The starting design was a 66-residue minibinder that lay with its first helix across a set of strands on the target, an IrrE N-terminal-like domain-containing protein from Lactobacillaceae. Every structure and shift in binding described here was computed rather than measured.

Target: MNDLINDLLNYAFDHGINFMLTRELKSKTPSLADHEQNMIIINMNWYRQAELPRVISHEIGHMRNKDEGVLYFASPTSHIKIEVAADVRGLEILLPMYYNRYYECPDMDNIDFNTVVEQLAIPERLWKYVIEVTRNYLGE

Starting design: SDKSEKELLFILKIVLPRILKDYKKKYGSDDIDEDSVVEYAKKYLKEYNFDFSDEDTKKVLKELLN

Here is the predicted structure of the unmutated complex.
Amino acid sequence: MNDLINDLLNYAFDHGINFMLTRELKSKTPSLADHEQNMIIINMNWYRQAELPRVISHEIGHMRNKDEGVLYFASPTSHIKIEVAADVRGLEILLPMYYNRYYECPDMDNIDFNTVVEQLAIPERLWKYVIEVTRNYLGE
Amino acid sequence: SDKSEKELLFILKIVLPRILKDYKKKYGSDDIDEDSVVEYAKKYLKEYNFDFSDEDTKKVLKELLN
């Protein structure tokens, strides 16, 4: 898990994304991305520590998508699409790093997706995207 | 600690401009009522489980409205 976090922070650095790792926020306060400061703020006190690689990848996803104002009360429809797009972009970044560390020759038949979603603590609403992003990554 | 307080204030100074931008988008940019913005921000911060002092929130918002 710490290796994937380092991979994601190196990715952020390589793409000119500033980051702040903080333990001063409450355990259920979400991490955030700010396009104007070109910065992600990661709550290292997050109550589900196993989620941290996905949480970081989600905030990087917002930055890669150039999302403005990631903390909105705005209409549920526009927020859902922006958040799903950030989740998908985050998985496109995270999953290749995961497969590179834990598989030698991944393919759609030898990947245990139950283990992937369990180890990365990926919520059920994103499981279909894990499969789709993986298939696209593998060219299958 | 002094470091903890500075870090939280830094985060607040990132969050509140975003909340103010959202307020302006929803209610317009002209003749902004400070009390209305403060109440909006306090509700927003509570929704997202941020625990910032009301005094710091008011102070930063007042500076942003100038």

Binder residues F10, I11 and I14 covered a hydrophobic patch formed by target M20, L25, M39 and I41. The start of that helix sat beside target E24, while binder R18 and K21 paired with target D34 and E68. The second helix reached target P30, L71 and F73, and the following loop ran alongside target K26 to T29.

Round 1 changed S to T at position 4 and L to Q at position 8, and predicted affinity fell sharply. Binder S4 had hydrogen-bonded to target E24, and L8 had rested against the same residue. The variant could not be placed reliably, so there were no new contacts to interpret and neither change could be singled out.

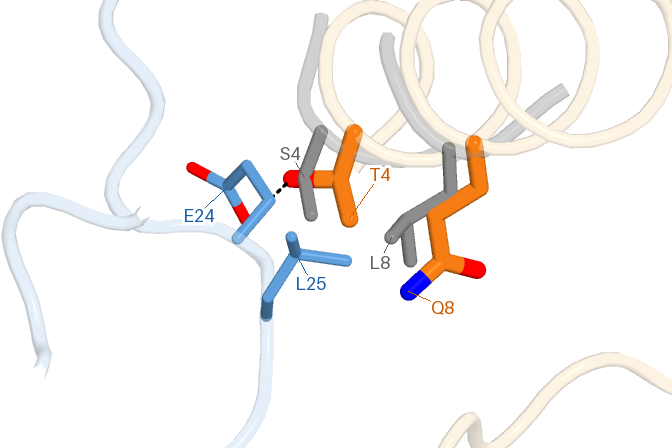
S to T at position 4 and L to Q at position 8, with old side chains gray, new ones orange, and target E24 and L25 blue. In every panel, a dashed line is a polar contact in that particular model; the description keeps to bonds found in a majority of the models.

With E to D at position 7, round 2 gave looser predicted binding. The glutamate had touched target M20 and E24 and hydrogen-bonded to T22, whereas aspartate kept only M20. Binder F50 also lost target L25. Since the charge was unchanged, shorter reach may have cost contacts while leaving an acid near E24.

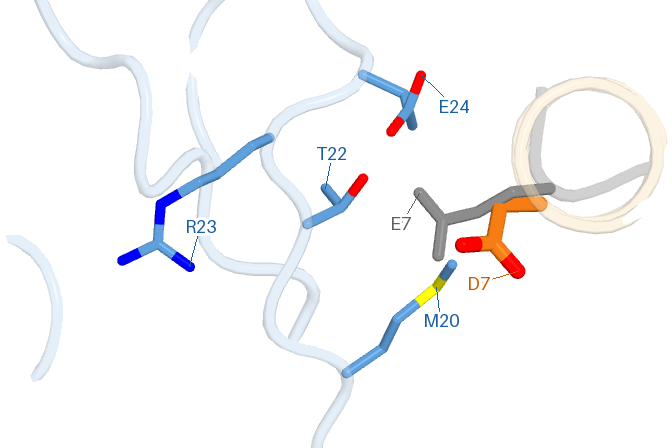
E to D at position 7, beside target M20, T22, R23 and E24.

In round 3, I to V at position 11, modelled engagement faded. Isoleucine had spanned target M20, L25 and I41 from the first helix, but valine reached only I41, and binder F50 again lost L25. Removing a single carbon probably left the hydrophobic patch underfilled.

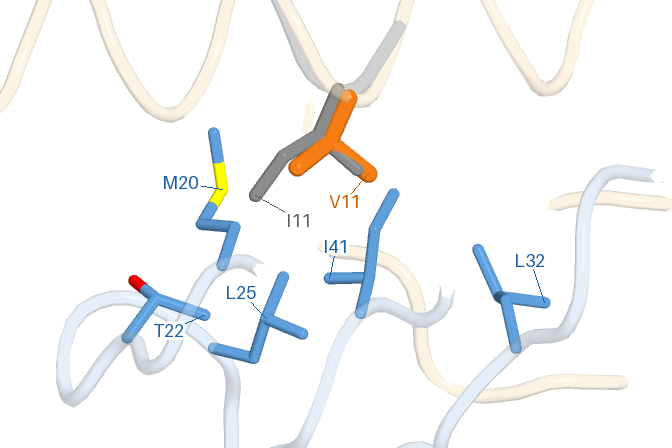
I to V at position 11, among target M20, L25, L32 and I41.

Round 4 combined E to K at position 47 with N to D at position 49, and predicted affinity rose. On the second helix, E47 had touched target F73, while lysine found no lasting partner. In the loop, residue 49 kept its backbone hydrogen bond to target T29 and traded contact with K28 for a salt bridge to K26. Binder Y48 also gained a backbone hydrogen bond to T29. The new charge pair was a plausible cause, though it was not tested alone. Both changes entered the baseline.

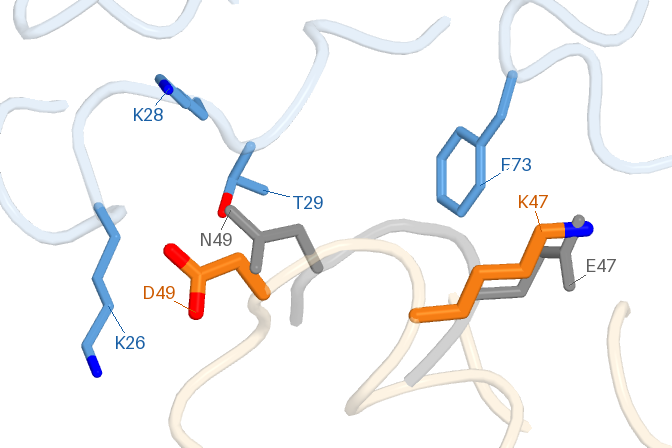
N to D at position 49 and E to K at position 47, with target K26, K28, T29 and F73.

When round 5 introduced S to Y at position 4 and D to N at position 49, computed binding became much looser. Tyrosine touched target E24 without serine's hydrogen bond. Asparagine gave up the salt bridge to target K26, and binder Y48 lost its bond to T29. Polar contacts suffered at both sites, so either change could have contributed.

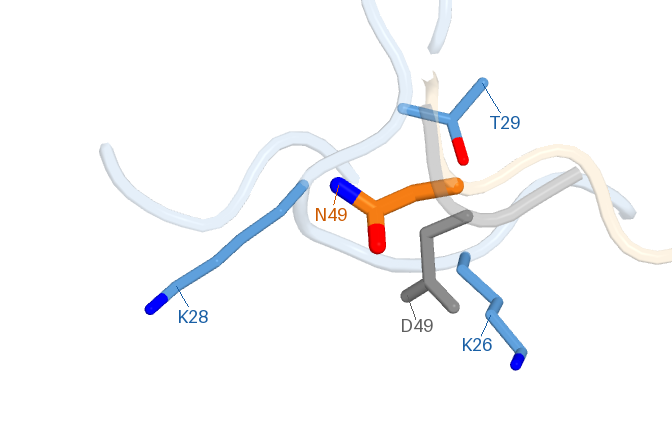
D to N at position 49, beside target K26, K28 and T29.

The round 6 variant, P to T at position 17, was expected to engage about as well as the baseline and was not kept. The proline, in the first helix, had made no consistent contact, and threonine only grazed target E36. Binder K21 gained a salt bridge to E36, perhaps offset by binder E7 and Y44 slipping off target E24 and L71.

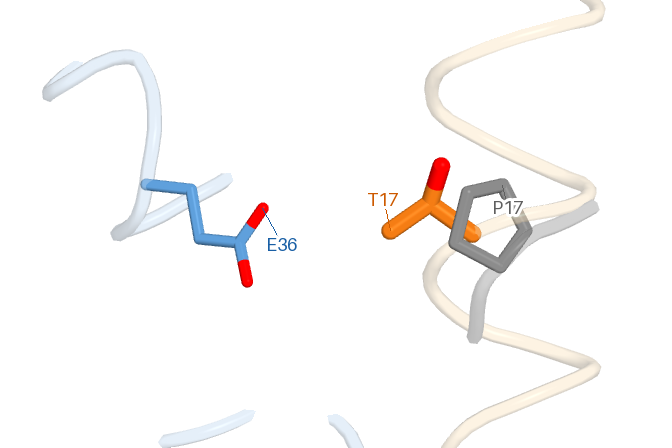
P to T at position 17, near target E36.

Round 7 changed S to A at position 4, and predicted affinity was flat. Alanine still touched target E24 but could not form the side-chain hydrogen bond, which suggested that this bond was worth little. The baseline retained serine.

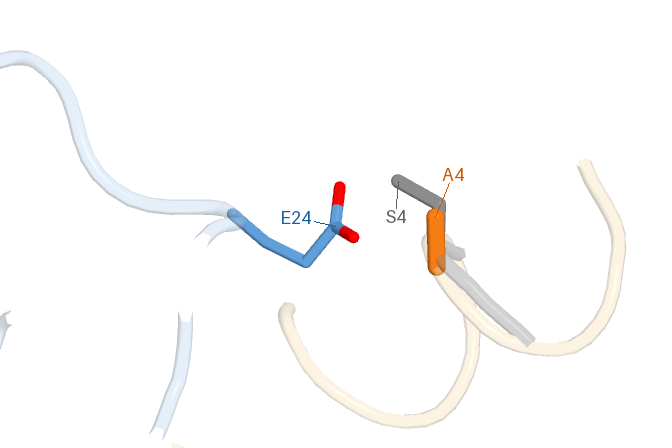
S to A at position 4, next to target E24.

Introducing I to F at position 14 in round 8 gave tighter predicted binding. Isoleucine had contacted target D34 and I41. Phenylalanine kept both, extended to L32, Q37 and M39, and added a backbone hydrogen bond to Q37. The broad ring seemed to cover hydrophobic surface that the smaller side chain had left open, and this variant became the baseline.

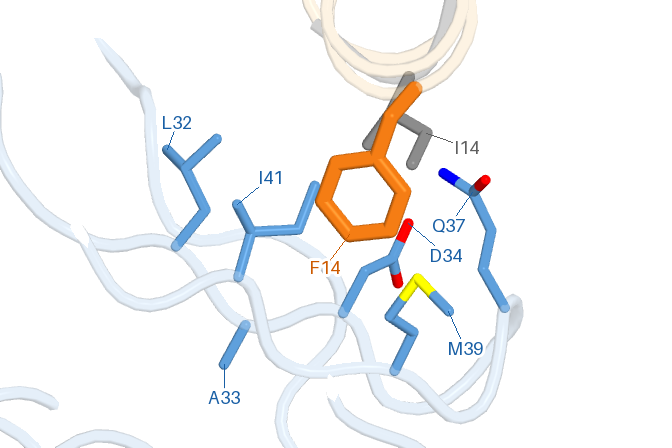
I to F at position 14, among target L32, D34, Q37, M39 and I41.

Round 9 paired K to I at position 21 with D to S at position 49, and modelled engagement weakened. Residue 21 had no stable contact before or after. Serine preserved the backbone bond to target T29 but lost the packing and salt bridge with K26. This again pointed toward an acid at 49, without isolating its effect.

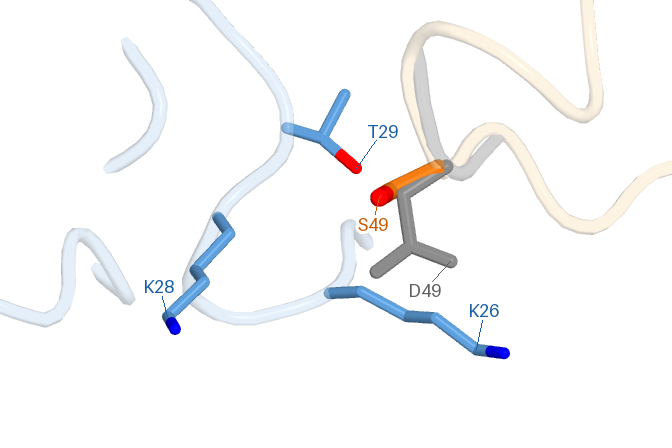
D to S at position 49, beside target K26, K28 and T29.

Round 10 changed R to I at position 18, and predicted affinity went up. By then the arginine had lost its original salt bridge to target D34, and instead touched G69 and hydrogen-bonded to the backbone of E68. Isoleucine settled against target D34, G69 and V70. A compact nonpolar group apparently suited this spot better than a long, flexible charge, and it was carried forward.

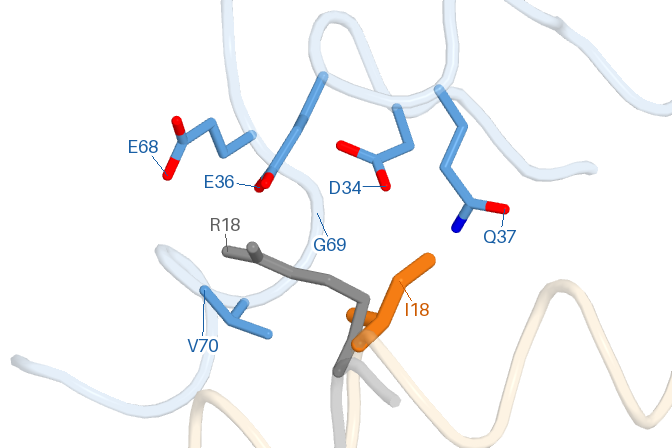
R to I at position 18, with target D34, E68, G69 and V70.

With S to K at position 4 and Y to P at position 48, round 11 gave far looser computed binding. Lysine touched target E24 but formed no salt bridge in place of serine's hydrogen bond. Proline lost tyrosine's contact with target P30 and its backbone bond to T29. Binder F50 came away from target L25, T29 and L32, while D51 moved against L25 and T29. Proline may have distorted the end of the second helix and displaced the loop, although its share of the loss was not separated.

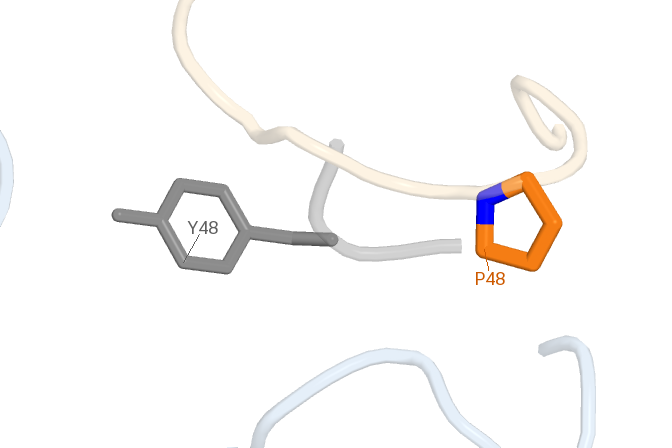
Y to P at position 48, with the old binder laid onto the new pose and no target residue near enough to draw.

The round 12 variant carried S to A at position 4 and K to R at position 13, and its expected engagement held steady. Alanine again touched target E24 without a hydrogen bond, and either basic residue at 13 merely brushed target Q37. Neither change was adopted.

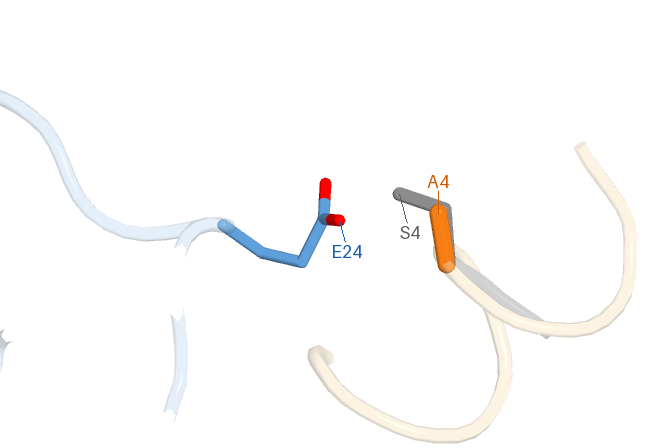
S to A at position 4, next to target E24.

Round 13 changed F to L at position 14, and predicted affinity dropped. Leucine held on to target Q37, M39 and I41 but lost L32 and D34, and binder F50 also lost L32. Together with the earlier isoleucine, this suggested that the site favored the ring's size and shape over hydrophobicity alone.

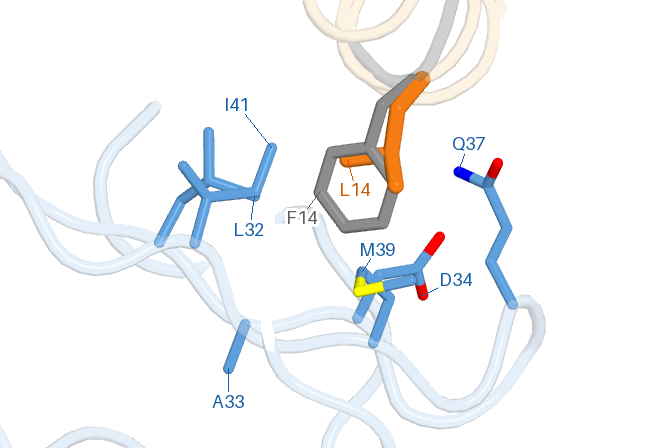
F to L at position 14, among target L32, D34, Q37, M39 and I41.

When round 14 introduced I to L at position 18, computed binding stayed about level. Leucine kept target D34 and G69 but missed V70, so that contact looked dispensable as long as a similar nonpolar group filled the site. Isoleucine remained in the baseline.

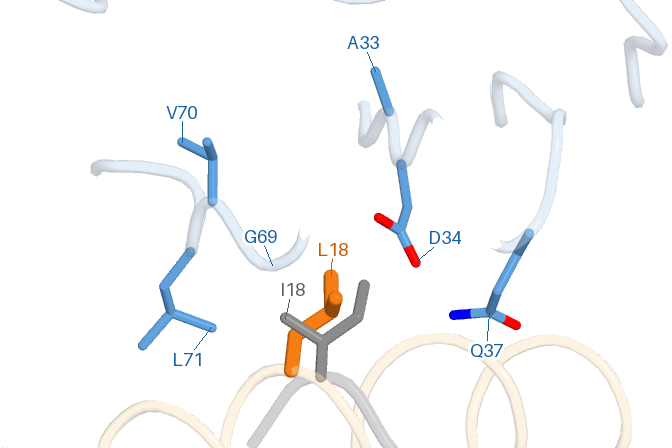
I to L at position 18, with target D34, G69 and V70.

In round 15, E to V at position 7, modelled engagement was little altered, and the change was not kept. Valine touched only target E24, giving up M20 and the hydrogen bond to T22. It also removed a negative charge beside E24. That relief may have balanced the lost contacts, a compensation that aspartate could not offer in round 2.

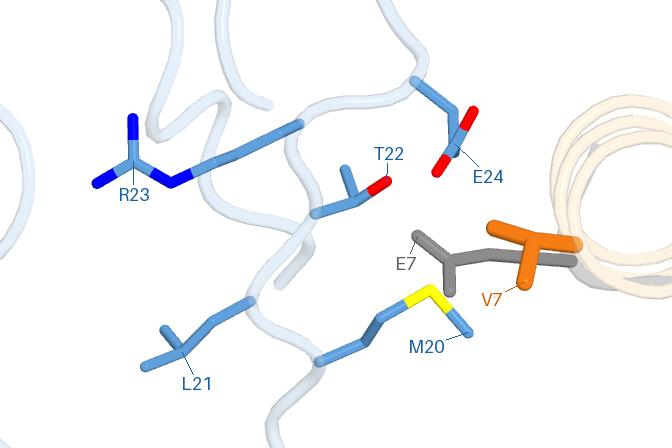
E to V at position 7, beside target M20, T22 and E24.

Round 16 changed I to H at position 11 and F to T at position 50, and predicted affinity fell steeply. Binder I11 had lain against target M20, T22, L25 and I41, and F50 against L25, T29 and L32. No dependable arrangement emerged for the variant. Making both partners of L25 more polar probably disrupted the hydrophobic center of the interface.

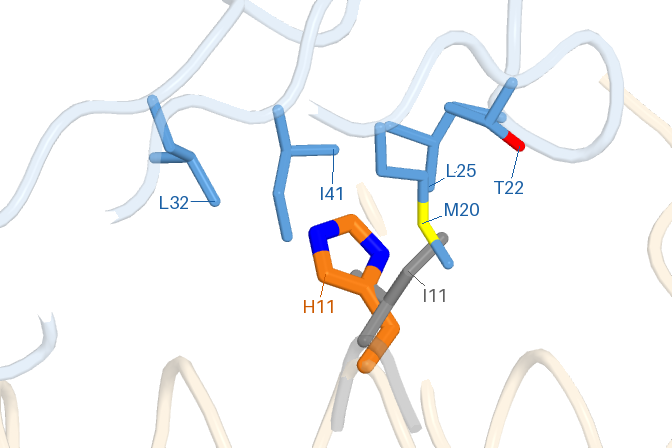
I to H at position 11, with the variant laid onto the earlier design's pose among target M20, T22, L25, L32 and I41.

Introducing F to A at position 50 in round 17 loosened predicted binding. The ring's packing against target L25, T29 and L32 gave way to glancing contact with K26 and T29. Binder F52 picked up L25, but apparently could not replace the missing ring.

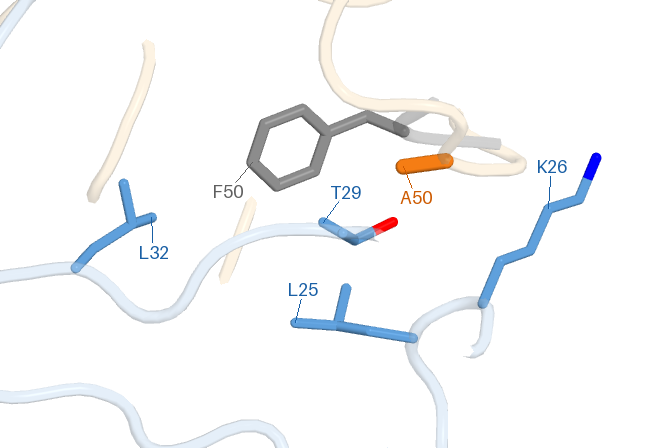
F to A at position 50, with target L25, K26, T29 and L32.

The best design was the baseline set in round 10, which carried I to F at position 14, R to I at position 18, E to K at position 47 and N to D at position 49. It was predicted to bind far better than the start, with a confidently modelled interface.

Final design: SDKSEKELLFILKFVLPIILKDYKKKYGSDDIDEDSVVEYAKKYLKKYDFDFSDEDTKKVLKELLN

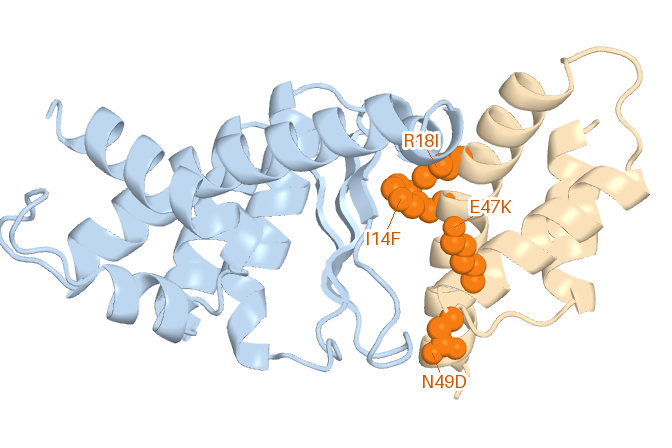
The whole final complex, with the target pale blue, the binder pale orange and side chains that differ from the start as orange spheres.

Overall, the predictions favored full hydrophobic coverage of target M20, L25, L32, M39 and I41. On the binder, that meant isoleucine over valine at 11, phenylalanine at 14 and 50, and, nearby, isoleucine or leucine over arginine at 18. They also favored a loop held to target T29 by backbone bonds from Y48 and D49. An acid at 49 near target K26 looked useful, though it was never changed alone and its salt bridge was absent from the final model.

Position 4 tolerated alanine, and position 7 accepted glutamate or valine but fared worse with aspartate. The predictions argued against shrinking the side chains at 11, 14 or 50 and, on the weaker evidence of paired changes, against polar residues at 8, 11 or 50 and proline at 48.